# Side chains at the interface of a minibinder and a CpXC domain

Target, a CpXC domain-containing protein from the Terrabacteria group: MGKLRLWVMCKSCGREFDTRMRLDRKSFERGTLAANYHLCPHCGQRLTYRKADYLIQEEQPKSTITPPE

Starting minibinder, 93 residues: SKEEKERIFKEFLEKTIKKLRKAGIKVVKYKIEIERLEGDAYSMMVLIIIVVEKLSPKKMKKLLKIARKALKELDKKLKNDKNIGIQIIVFEN

Modelled complex:
């Protein structure tokens, strides 16, 4: 039951950014995005995005396969 | 002030819920999460979650119109504060 990190490609400058919104997968998949605004940290434009515009990054458990000392 | 903005967001949510209910949409529950981000490109991130009874496609379109209009009006009240991110998500119960 991990959270998704929601990224978008800025409609103004074309750069990807992390919207800083976090949703569990169930909420994102089931929910209807009614409205939003996200600020692009690269160009400063605050724009709206569709659900299909999000680039989804799964939050994964950090591996410690090289046990630290 | 940050406190004033939080009050504005909470009032916005209550007004939006009221409009949804007047439109015949049964709102089961809702919540708002506000995160203040010091020293970040976003000063506040606002997540609104609204749970409604199952809607016909026509009523869902009506909900979307109400939410989008409400967000546009909120944006005017905030004087286009670029440091606010907001997302409204709807679930059908």
């Amino acid at each position: 039951m991990g959270k998704l990190r929601l990224w978008v490609m800025c409609k103004s400058c074309g750069r990807e950014f992390d919207t800083r919104m976090r949703l569990d997968r169930k909420s994102f998949e089931r929910g209807t995005l009614a409205a939003n605004y996200h600020l692009c940290p690269h160009c400063g434009q605050r724009l709206t995005y569709r659900k299909a515009d999000y680039l989804i990054q799964e939050e994964q458990p950090k591996s410690t396969i090289t046990p630290p000392e | 002030s940050k406190e004033e903005k939080e009050r504005i967001f909470k009032e916005f949510l209550e007004k939006t819920i009221k409009k949804l209910r007047k439109a015949g949409i049964k709102v089961v529950k809702y919540k708002i999460e506000i995160e203040r981000l010091e020293g970040d490109a976003y000063s506040m991130m606002v997540l609104i979650i609204i749970v409604v009874e199952k809607l016909s496609p026509k009523k869902m379109k009506k909900l979307l119109k109400i939410a989008r209009k409400a967000l546009k009006e909120l944006d005017k009240k905030l004087k286009n504060d670029k440091n606010i991110g907001i997302q409204i998500i709807v679930f059908e119960n």

The binder's strand 3 pairs with the target backbone between Thr32 and Tyr37, its helix 2 lies over target Ala34 to Tyr37, and its loops approach target Arg20, Leu39 and Arg46. All structures and binding effects here are computed, not measured. Swaps are always in the binder, and the residues they contact are the target's.

## Strand 3 and its surroundings

Problem: Binder Arg68 grazes Ala34 and Ala35, while Ile89 rests on Leu23 and Gly31. What do R68K and I89S do?

Solution: The calculation strongly disfavors them and finds no reliable pose. Small, polar serine may leave a hydrophobic patch uncovered, though either swap could be responsible.

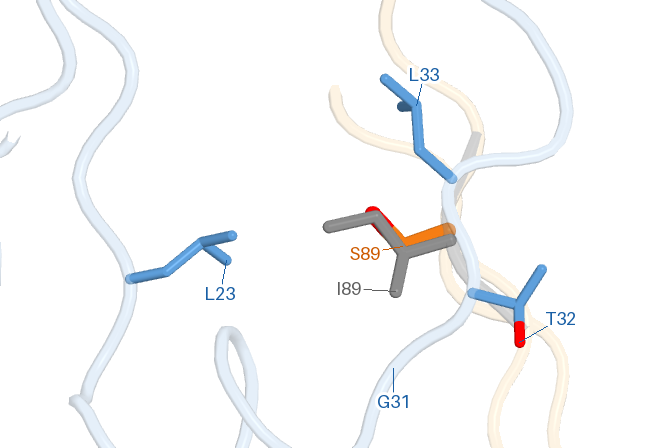
I89S, overlaid on the earlier pose near Leu23 and Gly31, with the old side chain gray, the new one orange and target residues blue. Here and below, any dashes link polar atoms that lie close in one sampled model; the description keeps to bonds found in a majority of the models.

Problem: Binder Gly39 has no lasting contact, and Ile89 covers Leu23 and Gly31. How do G39D and I89L fare?

Solution: Predicted affinity is higher, making this the working design. Asp39 takes over the Arg20 salt bridge from binder Asp40, and Leu89 meets Leu23 and Leu33. Either change could help.

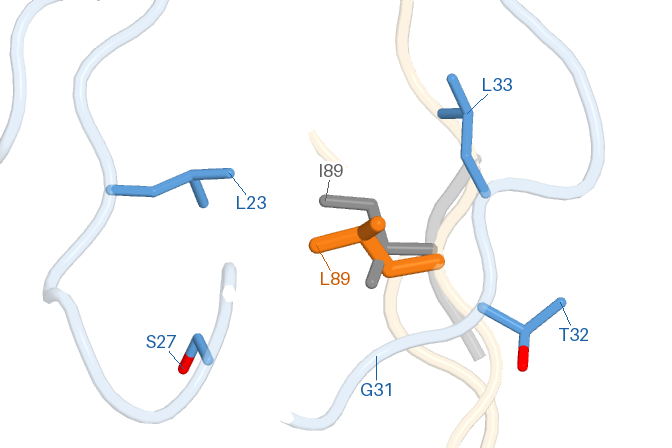
I89L beside target Leu23, Gly31 and Leu33.

Problem: Binder Leu37 leans on Arg20, Met45 on Arg20 and Met21, and Glu92 on nothing steadily. What follows from L37K, M45N and E92V?

Solution: A large predicted loss. Lys37 brings positive charge near Arg20, and Asn45 only brushes Thr19 and Arg20. Repulsion and reduced packing are both plausible causes.

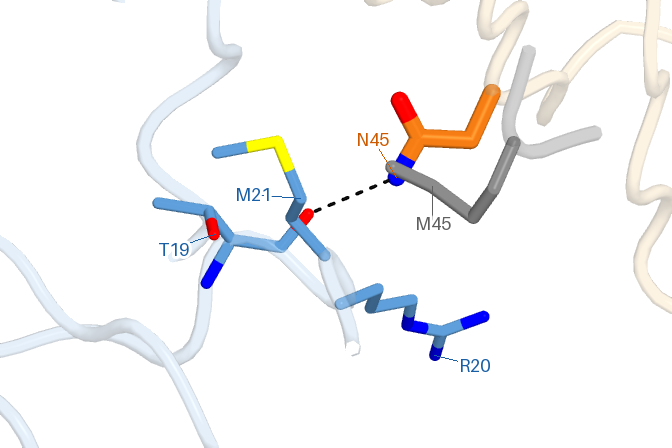
M45N near target Thr19, Arg20 and Met21.

Problem: Binder Glu92 has no steady partner. Does E92Q matter?

Solution: Predicted affinity is essentially unchanged, and the swap is dropped. Gln92 also stays clear of the target, so this charge seems unimportant.

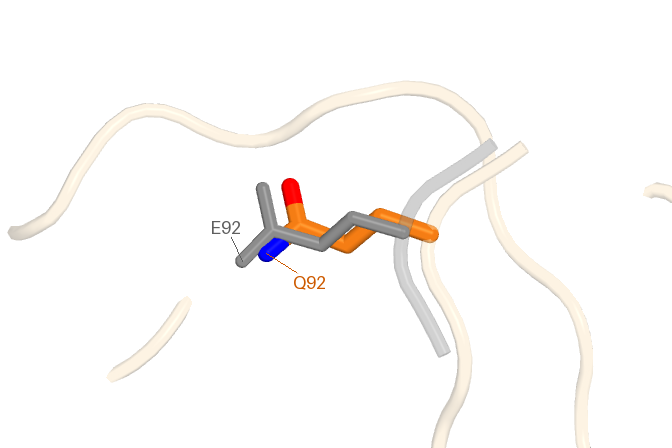
E92Q, with no target residue close enough to draw.

Problem: Binder Lys82 skims Leu39 and Arg46, and Ile88 packs and pairs backbones with Ala34 and Ala35. What about K82F and I88W?

Solution: The modelled interaction gets much weaker. Phe82 makes a backbone hydrogen bond to Arg46. Trp88 gains one to Asn36 but loses the Ala35 pairing, suggesting its bulk disturbs the strand.

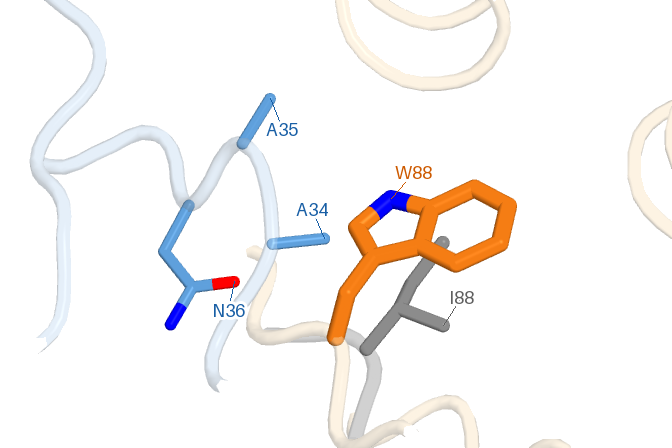
I88W beside target Ala34, Ala35 and Asn36.

Problem: Binder Ala41 grazes Leu39 and Pro41, Ile86 pairs with Tyr37, and Leu89 covers Leu23 and Leu33. How do A41E, I86L and L89A perform?

Solution: They are expected to reduce affinity sharply, and no dependable pose emerges. Shrinking residue 89 is again a suspect, though not separable from the other swaps.

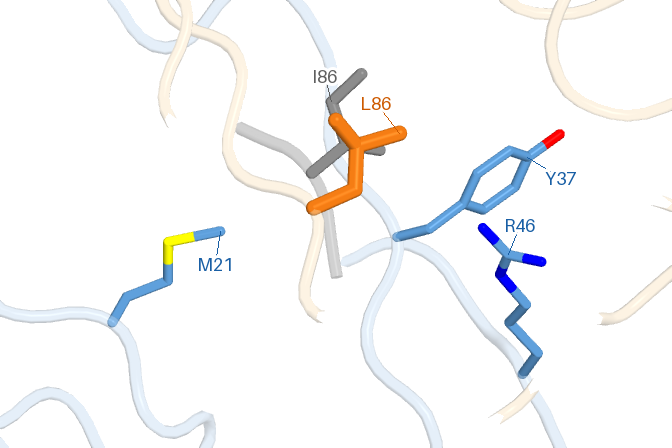
I86L, overlaid on the earlier pose near target Met21, Tyr37 and Arg46.

## Helix 2 and the loops

Problem: Binder Ala67 lightly touches Ala34 and Ala35. What does A67H do?

Solution: This swap alone brings a large predicted loss, with no trustworthy pose. The helix probably lies too close to the target to admit a ring.

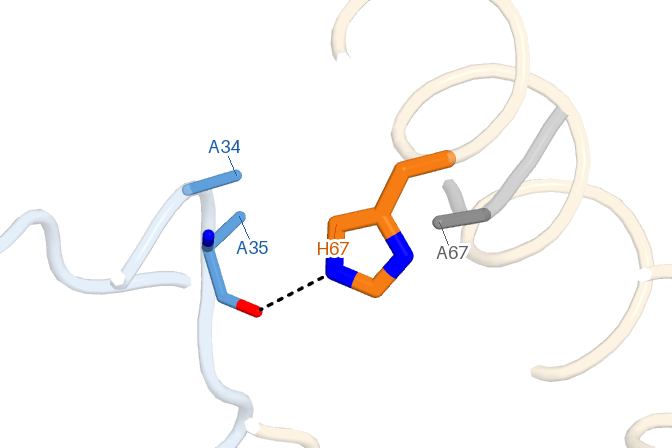
A67H next to target Ala34 and Ala35.

Problem: Binder Glu73 and Glu92 lack steady contacts, and Asn83 brushes Leu39. What comes of E73K, N83G and E92Q?

Solution: The calculation favors the variant, which becomes the working design. These residues gain no contacts that explain it. Since E92Q alone was neutral, the other swaps likelier contribute.

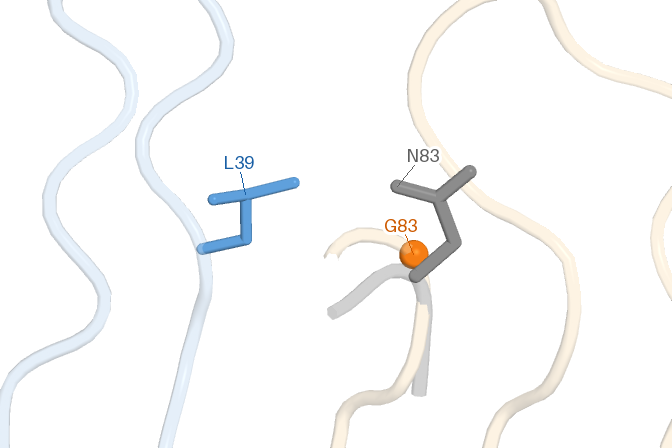
N83G near target Leu39.

Problem: Binder Asp39 forms a salt bridge with Arg20, while Val46 grazes Met21 and Leu47 grazes Met21 and Leu23. What happens with D39I, V46I and L47I?

Solution: Predicted affinity is much lower. No new isoleucine holds a contact, and binder Tyr42 leaves Arg20 and Leu39. Binder Glu35 now pairs with Arg20, so the lost salt bridge may not be the whole explanation.

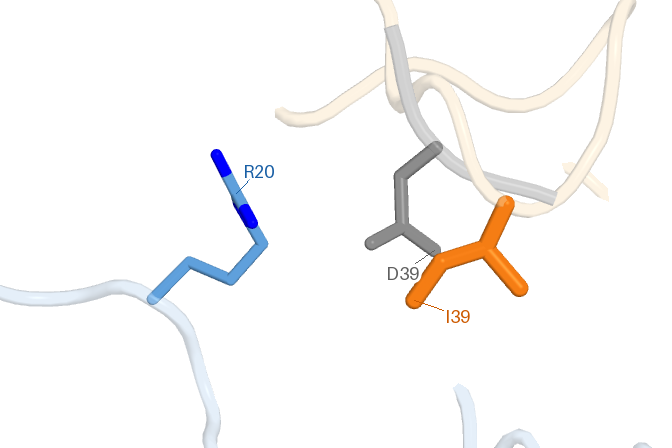
D39I near target Arg20.

## Along the paired strands

Problem: Binder Gln87 contacts Met21, Leu33 and Asn36 and hydrogen-bonds to Tyr54, while Ile88 pairs with Ala34 and Ala35. How do Q87F and I88L compare?

Solution: The modelled interaction holds about level, so neither is kept. Phe87 meets Leu6, Met21, Phe28, Leu33 and Tyr54, and Leu88 preserves the pairing. Binder Leu89 slips from Leu23 to Gly31, perhaps offsetting the added packing.

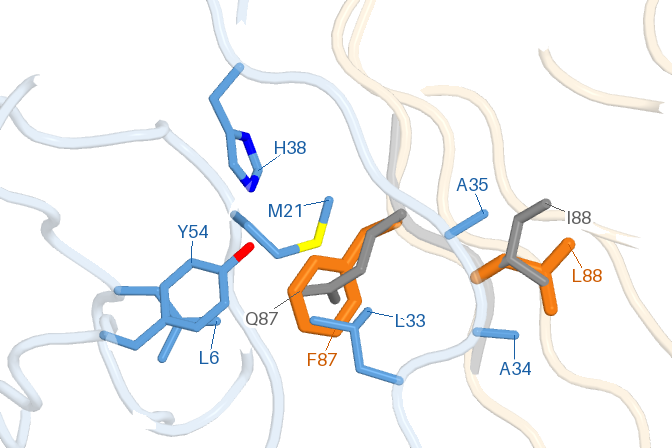
Q87F and I88L among target Leu6, Met21, Leu33, Ala34, Ala35 and Tyr54.

Problem: Binder Leu64 sits on Ala34, and Leu89 on Leu23 and Leu33. What is the effect of L64V and L89F?

Solution: There is no clear predicted change, and the working design stands. Val64 retains Ala34, and Phe89 also reaches Phe28, Gly31 and Thr32. The patch apparently accepts a ring, although binder Gln87 loses Leu33 and Asn36.

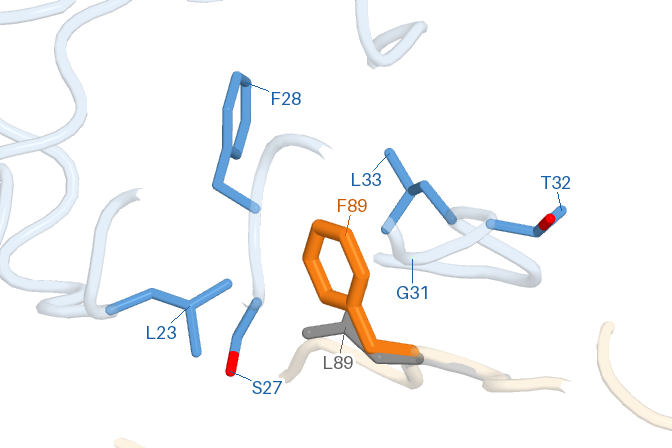
L89F among target Leu23, Phe28, Gly31, Thr32 and Leu33.

Problem: Binder Leu78 has no stable contact, Ile84's backbone hydrogen-bonds to Arg46, and Gly85 skims Tyr37. What do L78V, I84L and G85N bring?

Solution: The calculation is roughly indifferent, and they are set aside. The Arg46 hydrogen bond disappears and the new residues make only glancing contacts, so that bond seems dispensable.

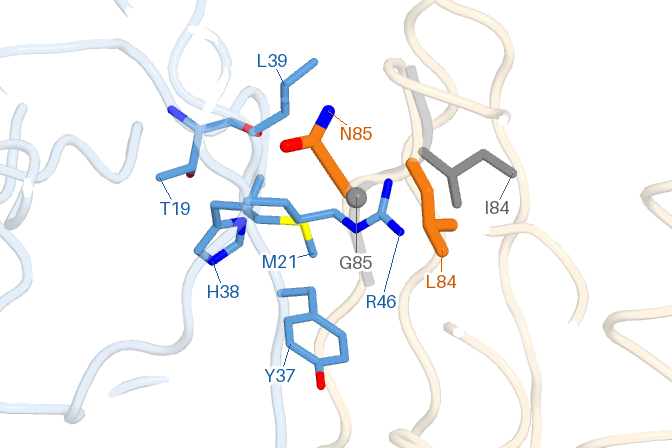
G85N and I84L near target Tyr37, His38, Leu39 and Arg46.

Problem: Binder Ala67 brushes Ala34 and Ala35, and Val90 pairs with Thr32's backbone. How do A67V and V90T fare?

Solution: The modelled interaction weakens greatly. The pose shifts, Thr90 loses the pairing, and binder Leu64 leaves Ala34. Crowding at 67 would fit the histidine result, but polarity at 90 may also matter.

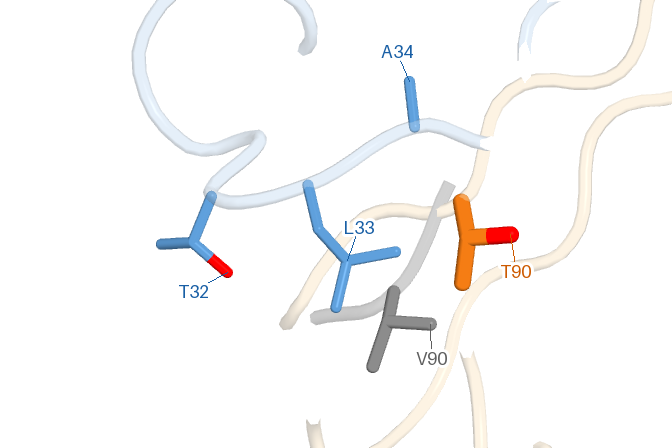
V90T beside target Thr32, Leu33 and Ala34.

Problem: Binder Gln87 hydrogen-bonds to Tyr54 amid Met21, Leu33 and Asn36, and Val90 pairs with Thr32. What about Q87H and V90Q?

Solution: They are heavily disfavored by the calculation, which settles on no convincing pose. Both variants with a polar residue 90 do poorly, though neither isolates it.

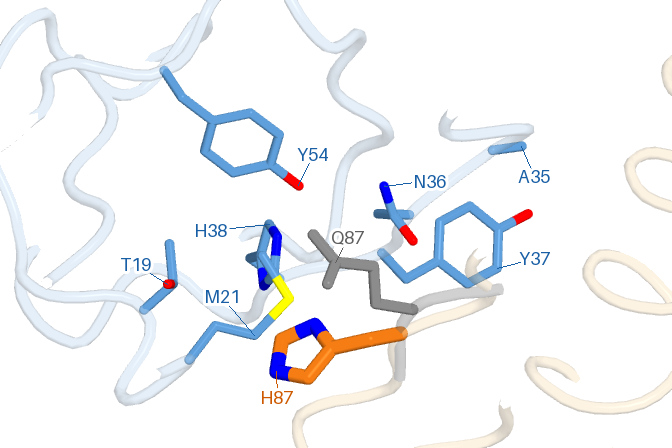
Q87H among target Met21, Asn36, His38 and Tyr54.

## Around target Met21 and Leu39

Problem: Binder Tyr42 lies against Arg20 and Leu39 and hydrogen-bonds to the Asp18 and Leu39 backbones, while Leu47 grazes Met21 and Leu23. What follows from Y42Q and L47F?

Solution: Predicted affinity falls steeply. Gln42 holds no contact, and Phe47 meets Met21 and Ile65. Binder Ile86 stops packing against Tyr37 and Gln87 loses its Tyr54 bond, suggesting a disturbance that spreads to strand 3.

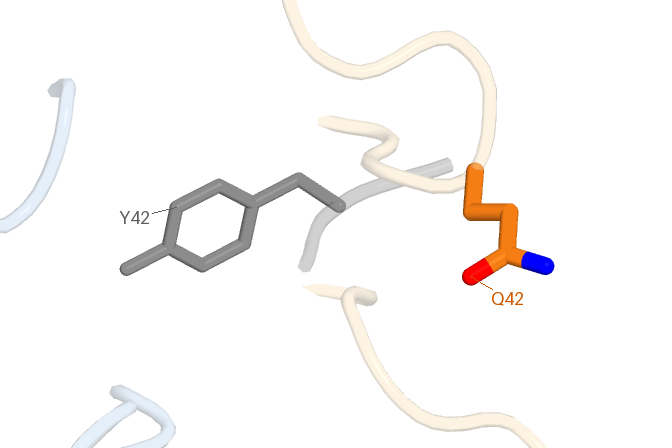
Y42Q, with the old binder overlaid on the new pose and no target residue close enough to draw.

Problem: Binder Leu78 has no steady partner, and Lys82 rests on Leu39. What do L78K and K82S do?

Solution: They are expected to enhance affinity and join the working design. Lys78 only grazes Arg46 and Ser82 has no lasting contact, but binder Ile84 now pairs with Leu39's backbone. This longer pairing may outweigh Tyr42's lost contacts with Arg20 and Leu39.

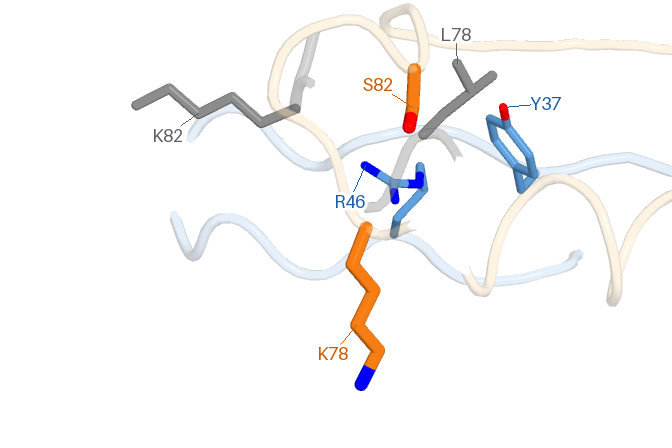
K82S and L78K near target Tyr37 and Arg46, with the old binder overlaid on the new pose.

Problem: Binder Gln87 touches Met21 and Leu33 and hydrogen-bonds to Tyr54. How does Q87I fare?

Solution: It gives a predicted gain and is kept. Ile87 nestles against Met21, His38 and Tyr54, and binder Leu89 adds Gly31. A branched, strand-friendly hydrophobic residue seems to suit this pocket better than a hydrogen-bonding amide.

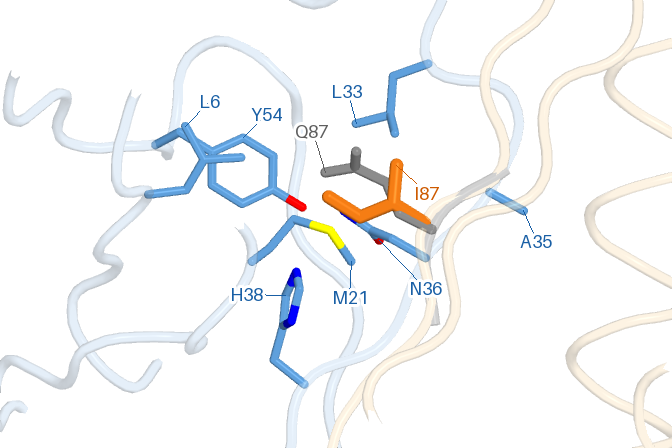
Q87I among target Met21, Leu33, His38 and Tyr54.

## What this target wants

That last variant is the best overall, with much higher predicted affinity than the start and a confidently modelled interface. It carries G39D, E73K, L78K, K82S, N83G, Q87I, I89L and E92Q.

Final sequence: SKEEKERIFKEFLEKTIKKLRKAGIKVVKYKIEIERLEDDAYSMMVLIIIVVEKLSPKKMKKLLKIARKALKKLDKKKKNDSGIGIIILVFQN

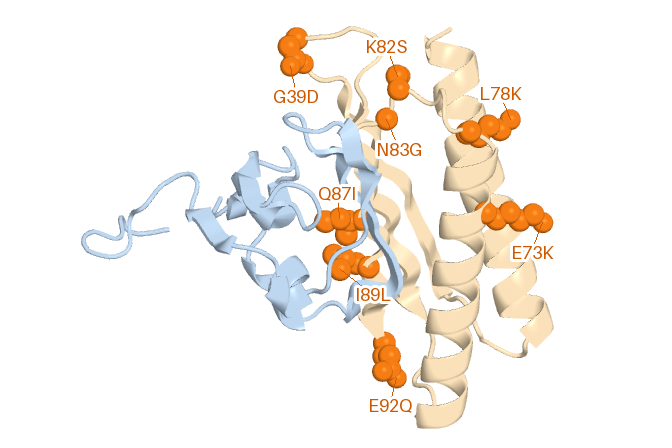
The final complex, with the target pale blue, the binder pale orange and changed side chains as orange spheres.

The predictions favor a continuous backbone pairing: binder Ile84 with target Leu39, Ile86 with Tyr37, Ile88 with Ala34 and Ala35, and Val90 with Thr32. They favor hydrophobic side chains along it, most clearly isoleucine at 87, with leucine or phenylalanine at 89 covering target Leu23 and Leu33. Binder Phe91 rests on target Ser27, Arg30 and Gly31.

On either flank, binder Met45 and Leu47 cover target Met21, while Leu64 and Leu71 lie over target Ala34 to Tyr37. Acidic binder residues Glu35 and Asp75 meet target Arg22 and Arg46.

The calculation favors keeping binder position 67 small. On weaker evidence from combined swaps, it disfavors small residues at 89, tryptophan at 88, polar residues at 45 or 90, and positive charge beside target Arg20.